The target is a nitrogen fixation/metabolism regulation signal transduction histidine kinase from Novosphingobium, possibly just one domain of it: MLPRELLHELKQPLNVIRLATDNIRVRILPLLESGEAGYLEAKLDRIERQIHRAARLWDNGGDSAEPVAPDGHKPL

The starting binder is an antibody Fv: VH: EVQLVQSGAEVKKPGESLKISCKGSGYTFTDYAIHWVRQAPGQRLEWMGSIYIGVRVPAYNQKFKDRFVFSLDTSVSTAYLQISSLKAEDTAVYYCARQSLGAMDYWGQGTTVTVSS VL: DIQMTQSPSSVSASVGDRVTITCSASQGISHKVNWYQQKPGKAPKLLIYHADILQSGVPSRFSGSGSGTDFTLTISSLQPEDFATYYCQYQSVRLVTFGGGTKLEIK

The site is largely helical. VH mainly faces the target's stretch from Leu14 to Val26, while VL reaches both Asp22 to Val26 and His52 to Asn60. Binder residues carry VH or VL, and unlabelled residues are the target's. Numbering is sequential along each chain, not by an antibody scheme. All structures and binding changes here are computed predictions, not observations. Each variant is built on and compared with the working design, the best so far.

We begin with VH V57I + VL I53F. VH Val57 rests on Val26, and VL Ile53 lies against His52, Ala55, Arg56 and Asp59. Binding drops, per the model. VH Ile57 keeps Val26, but VL Phe53 loses Ala55 and Asp59, and VL Ser56 loses its hydrogen bond to Asp59. A flat ring may fit this helical surface less well than a branched chain.

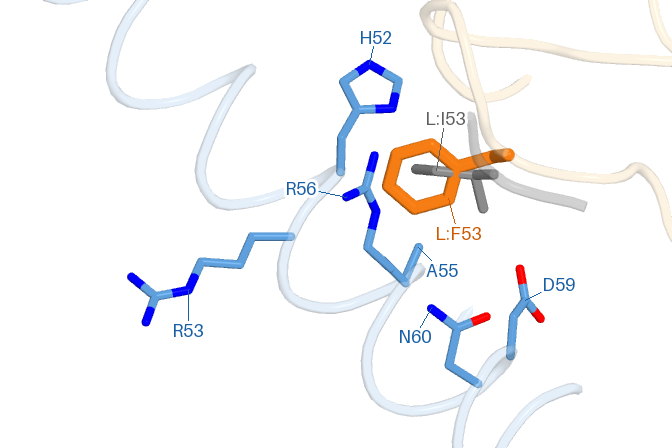
VL I53F beside target His52, Ala55, Arg56 and Asp59, with the old side chain gray, the new one orange and target residues blue. Here and below, any dashes link polar atoms that lie close in one sampled model; only those that persist from model to model count as bonds in the text.

In VL Y49I + VL I53V, the same isoleucine changes along with VL Tyr49, a framework residue that touches Ala55 and hydrogen-bonds to Asp59. The pair is likely a setback. VL Ile49 makes no lasting contact, and VL Val53 keeps only Ala55 and Arg56. The shorter side chains probably fall short of Asp59.

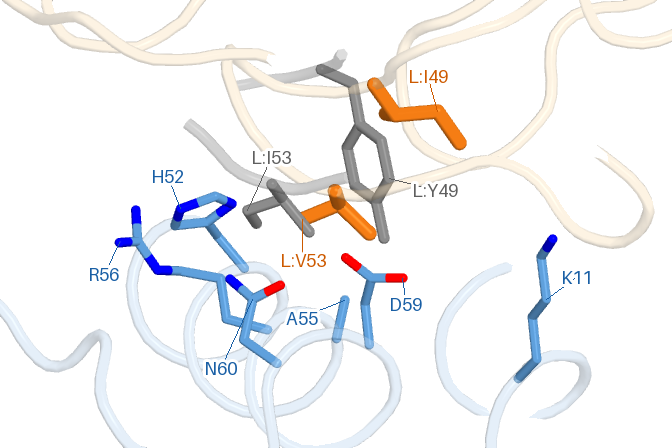
VL I53V and VL Y49I beside target His52, Ala55, Arg56 and Asp59.

Next comes VH Y52H + VH G102N. VH Tyr52 spans Leu19, Asp22 and Val26, while VH Gly102 grazes Arg18. Compared with the working design, this binder shows a predicted loss of affinity. VH Asn102 hydrogen-bonds to Arg18 and His52, but VH His52 retains only Leu19, and hydrogen bonds from VH Gln99 to Asp22 and VH Ser100 to Asn15 disappear. The new bonds apparently do not repay these losses.

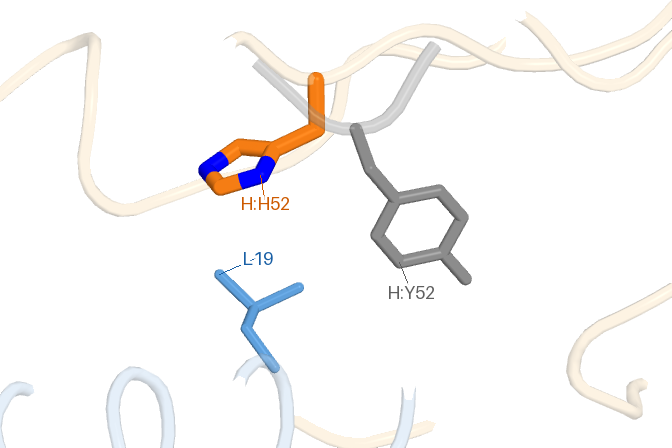
VH Y52H beside target Leu19, with the old binder laid onto the new pose.

Consider VH T30I + VH S100N + VL D52N + VL V93G. VH Thr30 skims Leu19, VH Ser100 hydrogen-bonds to Asn15, VL Asp52 forms a salt bridge with Arg56, and VL Val93 sits against Asp22, Arg25 and Val26. This binder is predicted to underperform the working design badly. VH Ile30 has no stable partner, VH Asn100 merely rests on Asn15, and VL Asn52 replaces the salt bridge with hydrogen bonds. VL Gly93 has no side chain to fill its patch. Lost packing and lost charge pairing may both contribute.

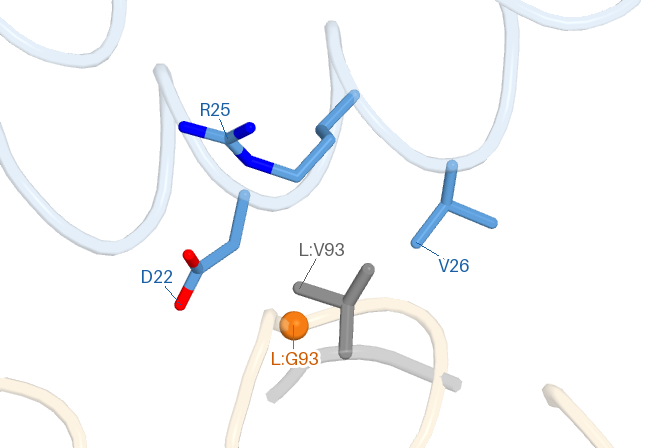
VL V93G beside target Asp22, Arg25 and Val26.

VH V57I + VL R94F alters two neighbours of Val26: VH Val57 touches it, and VL Arg94 hydrogen-bonds to its backbone. Predicted affinity improves, and both changes enter the working design. VH Ile57 now reaches Arg27 too, VL Phe94 lies on Val26, and VH Tyr32 gains a hydrogen bond to Gln12. Burying an exposed valine under nonpolar side chains plausibly helps, though neither change is tested alone.

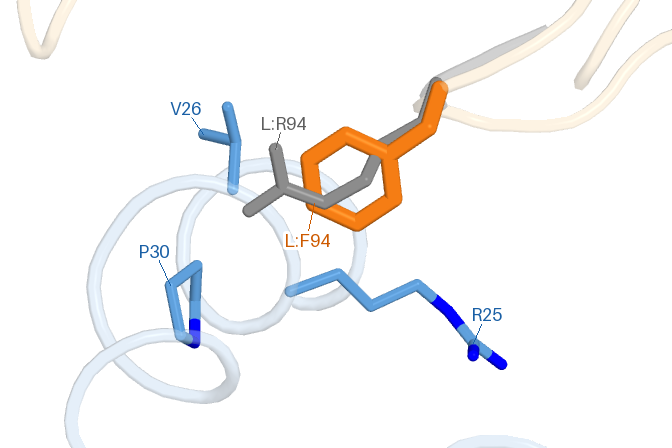
VL R94F beside target Arg25, Val26 and Pro30, with the old binder laid onto the new pose.

Now take VL K32E + VL Y49F + VL D52N + VL V93I. VL Lys32 sits near the like-charged Arg25, VL Tyr49 hydrogen-bonds to Asp59, VL Asp52 pairs with Arg56, and VL Val93 covers Asp22, Arg25 and Val26. Modelled binding falls sharply. The variant has no reliable docking position, so contacts cannot explain the result. Chemically, it removes a hydroxyl and a salt-bridging charge, and may put an acid near Asp45 and Glu48.

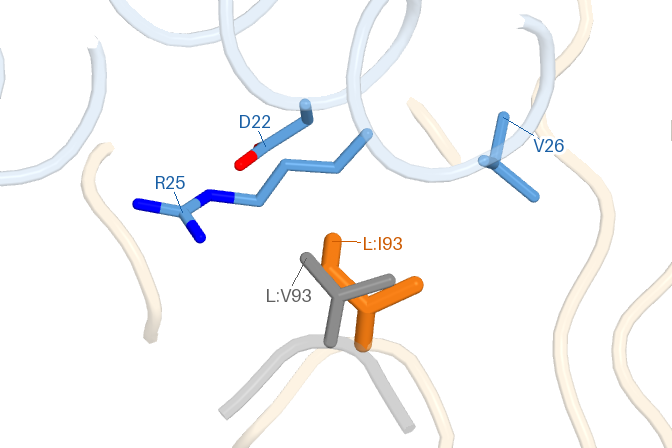
VL V93I beside target Asp22, Arg25 and Val26.

VH S100P + VL I53W replaces the serine bonded to Asn15 and the isoleucine spanning His52 to Asp59. It is likely a major setback. VH Pro100 hardly reaches Asn15, and VH Leu101 leaves Leu14. VL Trp53 misses Asp59, and VL Tyr49 loses its bond there. Proline may distort the loop, while tryptophan may be too bulky.

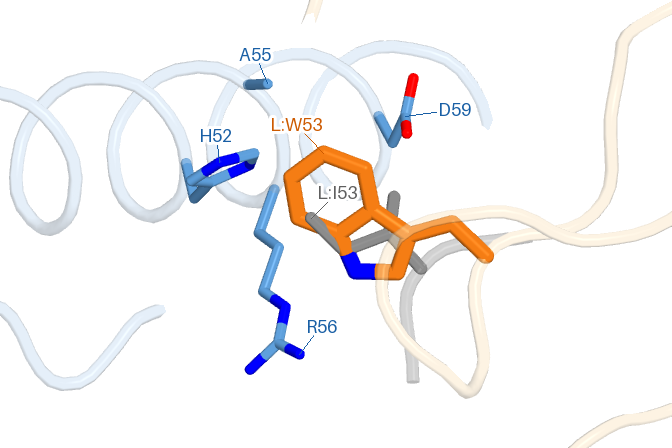
VL I53W beside target His52, Ala55, Arg56 and Asp59.

In VH D31W + VH Y52V + VH Q99R + VH S100L, VH Asp31's backbone and VH Ser100 initially hydrogen-bond to Asn15, VH Tyr52 covers Asp22 and Val26, and VH Gln99 bonds to Asp22. Computed affinity is lower than the working design's. VH Trp31 adds packing on Gln12 and Val16, and VH Leu100 rests on Asn15, but VH Val52 and VH Arg99 scarcely meet the target. Losing hold of Asp22 and Val26 probably outweighs the additions. Note that an arginine near an aspartate does not guarantee a salt bridge.

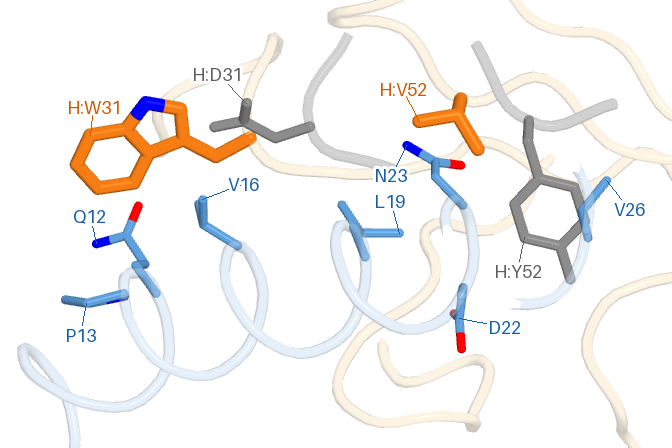
VH D31W and VH Y52V beside target Gln12, Val16, Leu19, Asp22 and Val26.

VH Y32W + VH I57Y enlarges two side chains. VH Tyr32 bonds to Gln12 and touches Asn15, while VH Ile57 lies on Val26 and Arg27. The variant is expected to bind far less well. VH Trp32 keeps Asn15 but loses the Gln12 bond, and VH Tyr57 keeps both partners. So small a difference in contacts does not explain so large a drop.

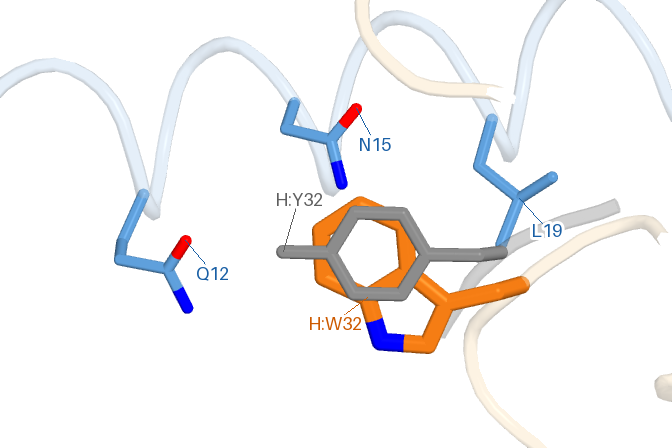
VH Y32W beside target Gln12, Asn15 and Leu19.

Next is VH D31S + VL I53F + VL L54I + VL S56N. VH Asp31 bonds to Asn15 through its backbone, VL Ile53 spans His52 to Asp59, and VL Leu54 and VL Ser56 only brush Asp59. Predicted affinity diminishes. VH Ser31 keeps the backbone bond, VL Ile54 makes no lasting contact, and VL Asn56 stays peripheral. VL Phe53 again gives up Ala55 and Asp59, and the repetition makes it the leading suspect.

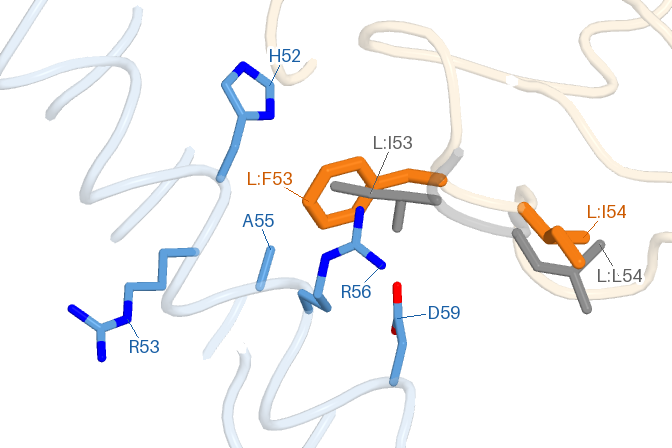
VL I53F and VL L54I beside target His52, Ala55, Arg56 and Asp59.

VH Y32F + VH A33G removes the hydroxyl of the tyrosine bonded to Gln12 and the methyl of an alanine that grazes Leu19. Binding declines in the model. VH Phe32 still touches Asn15 but cannot bond to Gln12, and VH Gly33 remains marginal. Both replacements of this tyrosine lose that bond, suggesting the hydroxyl is useful here, although glycine may also loosen the loop.

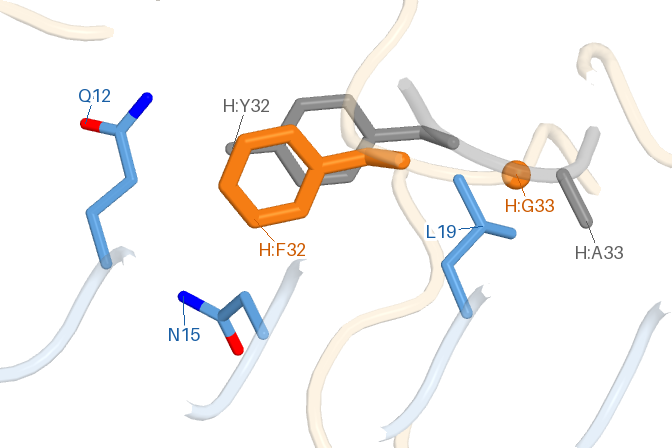
VH Y32F and VH A33G beside target Gln12, Asn15 and Leu19.

VL L54E + VL V93E puts acids in place of the leucine skimming Asp59 and the valine on Asp22, Arg25 and Val26. This is likely a severe setback. VL Glu54 makes a backbone hydrogen bond to Asn60. VL Glu93 forms a salt bridge with Arg25, but loses Val26 and sits close to Asp22 and Glu48. Repulsion and lost nonpolar packing probably overwhelm the attraction.

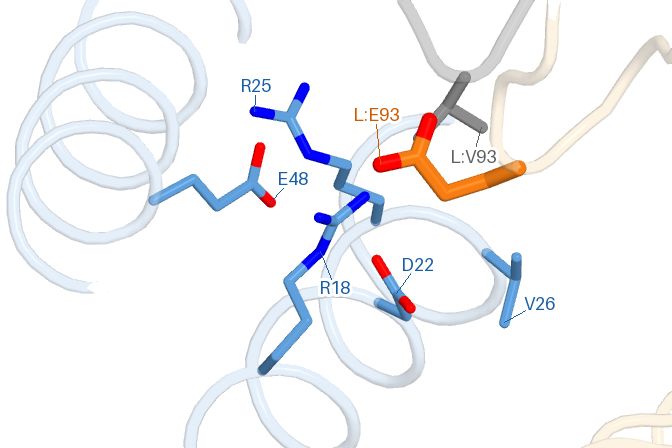
VL V93E beside target Asp22, Arg25, Val26 and Glu48.

In VH S100F + VL K32R, the outgoing serine bonds to Asn15 and the lysine lies near Arg25. Against the working design, the binder shows a predicted gain in affinity, and both changes are kept. VH Phe100 lies across Lys11 and Asn15. VL Arg32 remains near Arg25 but forms salt bridges with Asp45 and Glu48, and VL Gln91 gains a hydrogen bond to Arg18. The ring covers more target than the asparagine, proline or leucine tried earlier, and arginine's broad charged group suits the paired acids. Either could drive the gain.

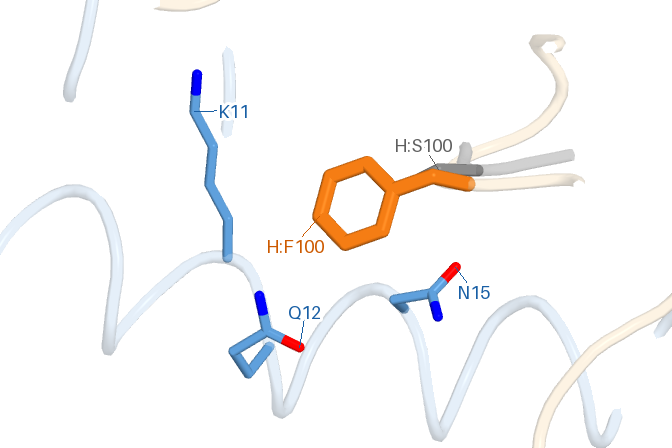
VH S100F beside target Lys11, Gln12 and Asn15.

Now consider VH G54S + VH M104F + VL H31F + VL H50A. Of the old residues, only VL His50 engages the target steadily, touching and hydrogen-bonding to His52. This binder is predicted to outbind the working design and replaces it. VH Ser54 hydrogen-bonds to Asn23, and VL Phe31 settles against Glu48, Arg49 and His52. VL Ala50 still touches His52, with a backbone hydrogen bond, while VH Phe104 stays out of contact. Recruiting idle positions probably helps, and alanine may leave room for the new ring.

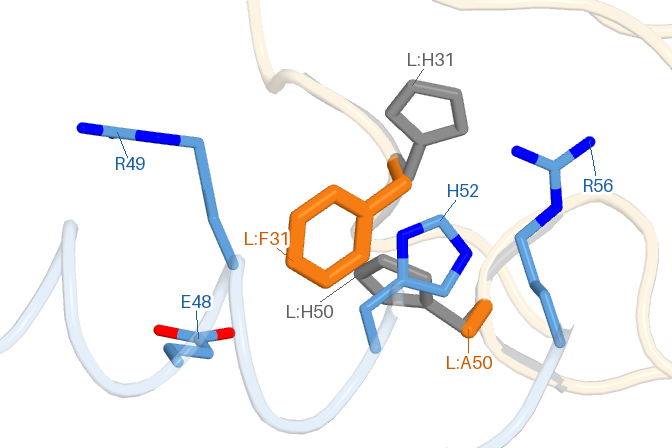
VL H50A and VL H31F beside target Glu48, Arg49, His52 and Arg56.

VH G102L + VL L54Y adds bulk where glycine grazes Arg18 and leucine grazes Asp59. Predicted affinity decreases. VH Leu102 reaches Arg18, Ile51 and His52, and VL Tyr54 engages Asn60, but the binder shifts. VH Tyr52 leaves Val26, and VH Ser54 loses Asn23. As with asparagine earlier, a side chain at VH 102 seems to buy local contacts at a cost elsewhere.

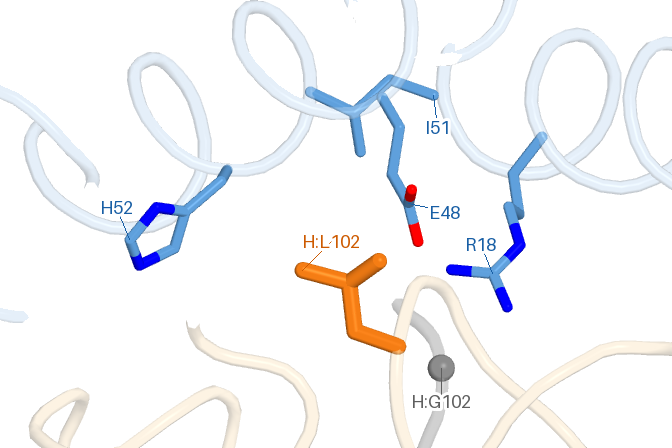
VH G102L beside target Arg18, Ile51 and His52, with the old binder laid onto the new pose.

VH Y52R + VL Y49T replaces the tyrosine on Asp22 and Val26, along with the framework tyrosine, which now hydrogen-bonds to Lys11. Binding drops steeply, per the model. No dependable pose emerges, so the cause is uncertain. Removing a ring from each chain may leave too little to seat the binder.

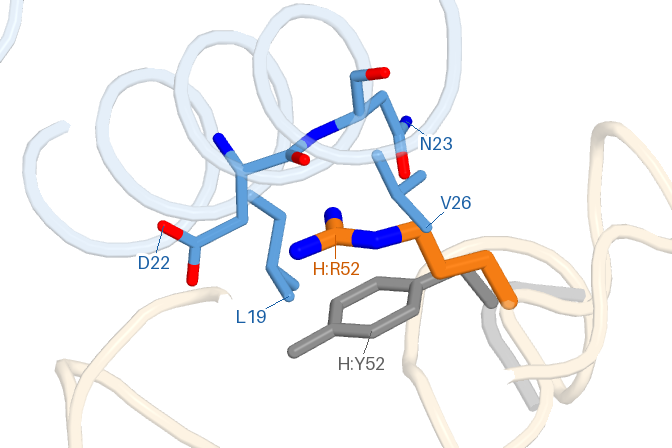
VH Y52R beside target Leu19, Asp22, Asn23 and Val26, with the variant laid onto the earlier design's pose.

VH Y52I + VL A50R changes that same VH tyrosine and the alanine against His52. It is likely a large setback. VL Arg50 gains a salt bridge with Glu48 and touches Arg49 and His52, but VH Ile52 keeps only Asp22. VH Ile57 also leaves Val26, and VH Ser54 loses Asn23. The tyrosine's reach to Val26 appears hard to replace, and the long arginine may crowd its site.

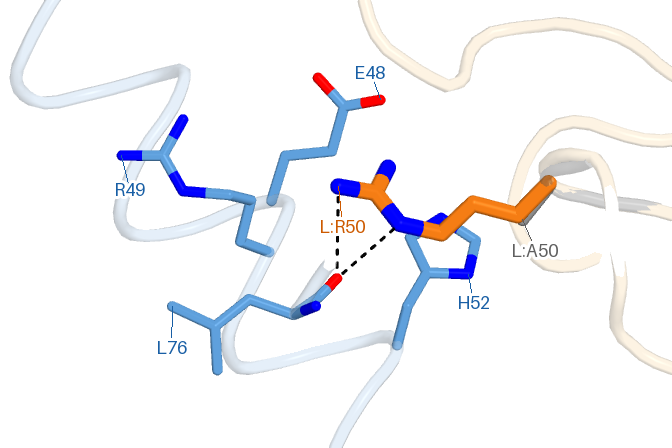
VL A50R beside target Glu48, Arg49 and His52, with the old binder laid onto the new pose.

The best design overall carries VH G54S + V57I + S100F + M104F and VL H31F + K32R + H50A + R94F. It is predicted to bind far better than the starting Fv, with a confidently modelled interface: VH: EVQLVQSGAEVKKPGESLKISCKGSGYTFTDYAIHWVRQAPGQRLEWMGSIYISVRIPAYNQKFKDRFVFSLDTSVSTAYLQISSLKAEDTAVYYCARQFLGAFDYWGQGTTVTVSS VL: DIQMTQSPSSVSASVGDRVTITCSASQGISFRVNWYQQKPGKAPKLLIYAADILQSGVPSRFSGSGSGTDFTLTISSLQPEDFATYYCQYQSVFLVTFGGGTKLEIK

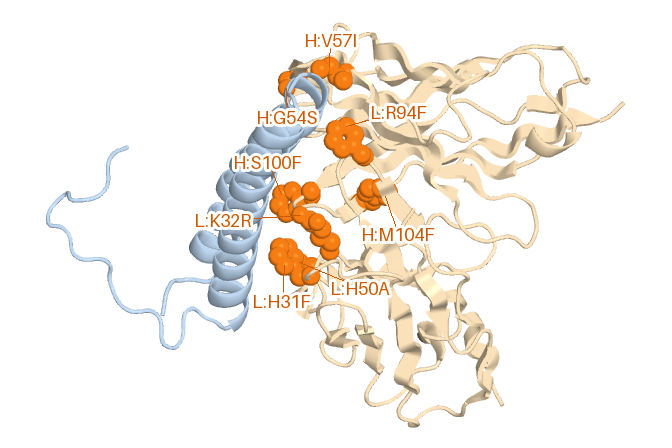
The whole final complex, with the target pale blue, the binder pale orange and side chains that differ from the start as orange spheres.

What does this target want? Because the changes come in groups, each preference is an inference. The predictions favor nonpolar cover around Val26, supplied by VH Tyr52, VH Ile57, VL Val93 and VL Phe94. Around Lys11 and Asn15, they favor an aromatic ring at VH 100 beside VH Leu101. Along the other helical stretch, they favor a ring at VL 31 against Glu48, Arg49 and His52, a small residue at VL 50, and isoleucine at VL 53.

Favored polar groups meet specific partners: VL Arg32 with Asp45 and Glu48, VL Asp52 with Arg56, VH Gln99 with Asp22, VH Ser54 with Asn23, and VL Gln91 with Arg18. The tyrosines at VH 32 and VL 49 are also best retained.

The predictions discourage replacing VH Tyr52, placing aromatic bulk at VL 53, adding a side chain at VH 102, and putting glycine or an acid at VL 93. Above all, they disfavor trading the cover over Val26 for a new salt bridge or contact elsewhere.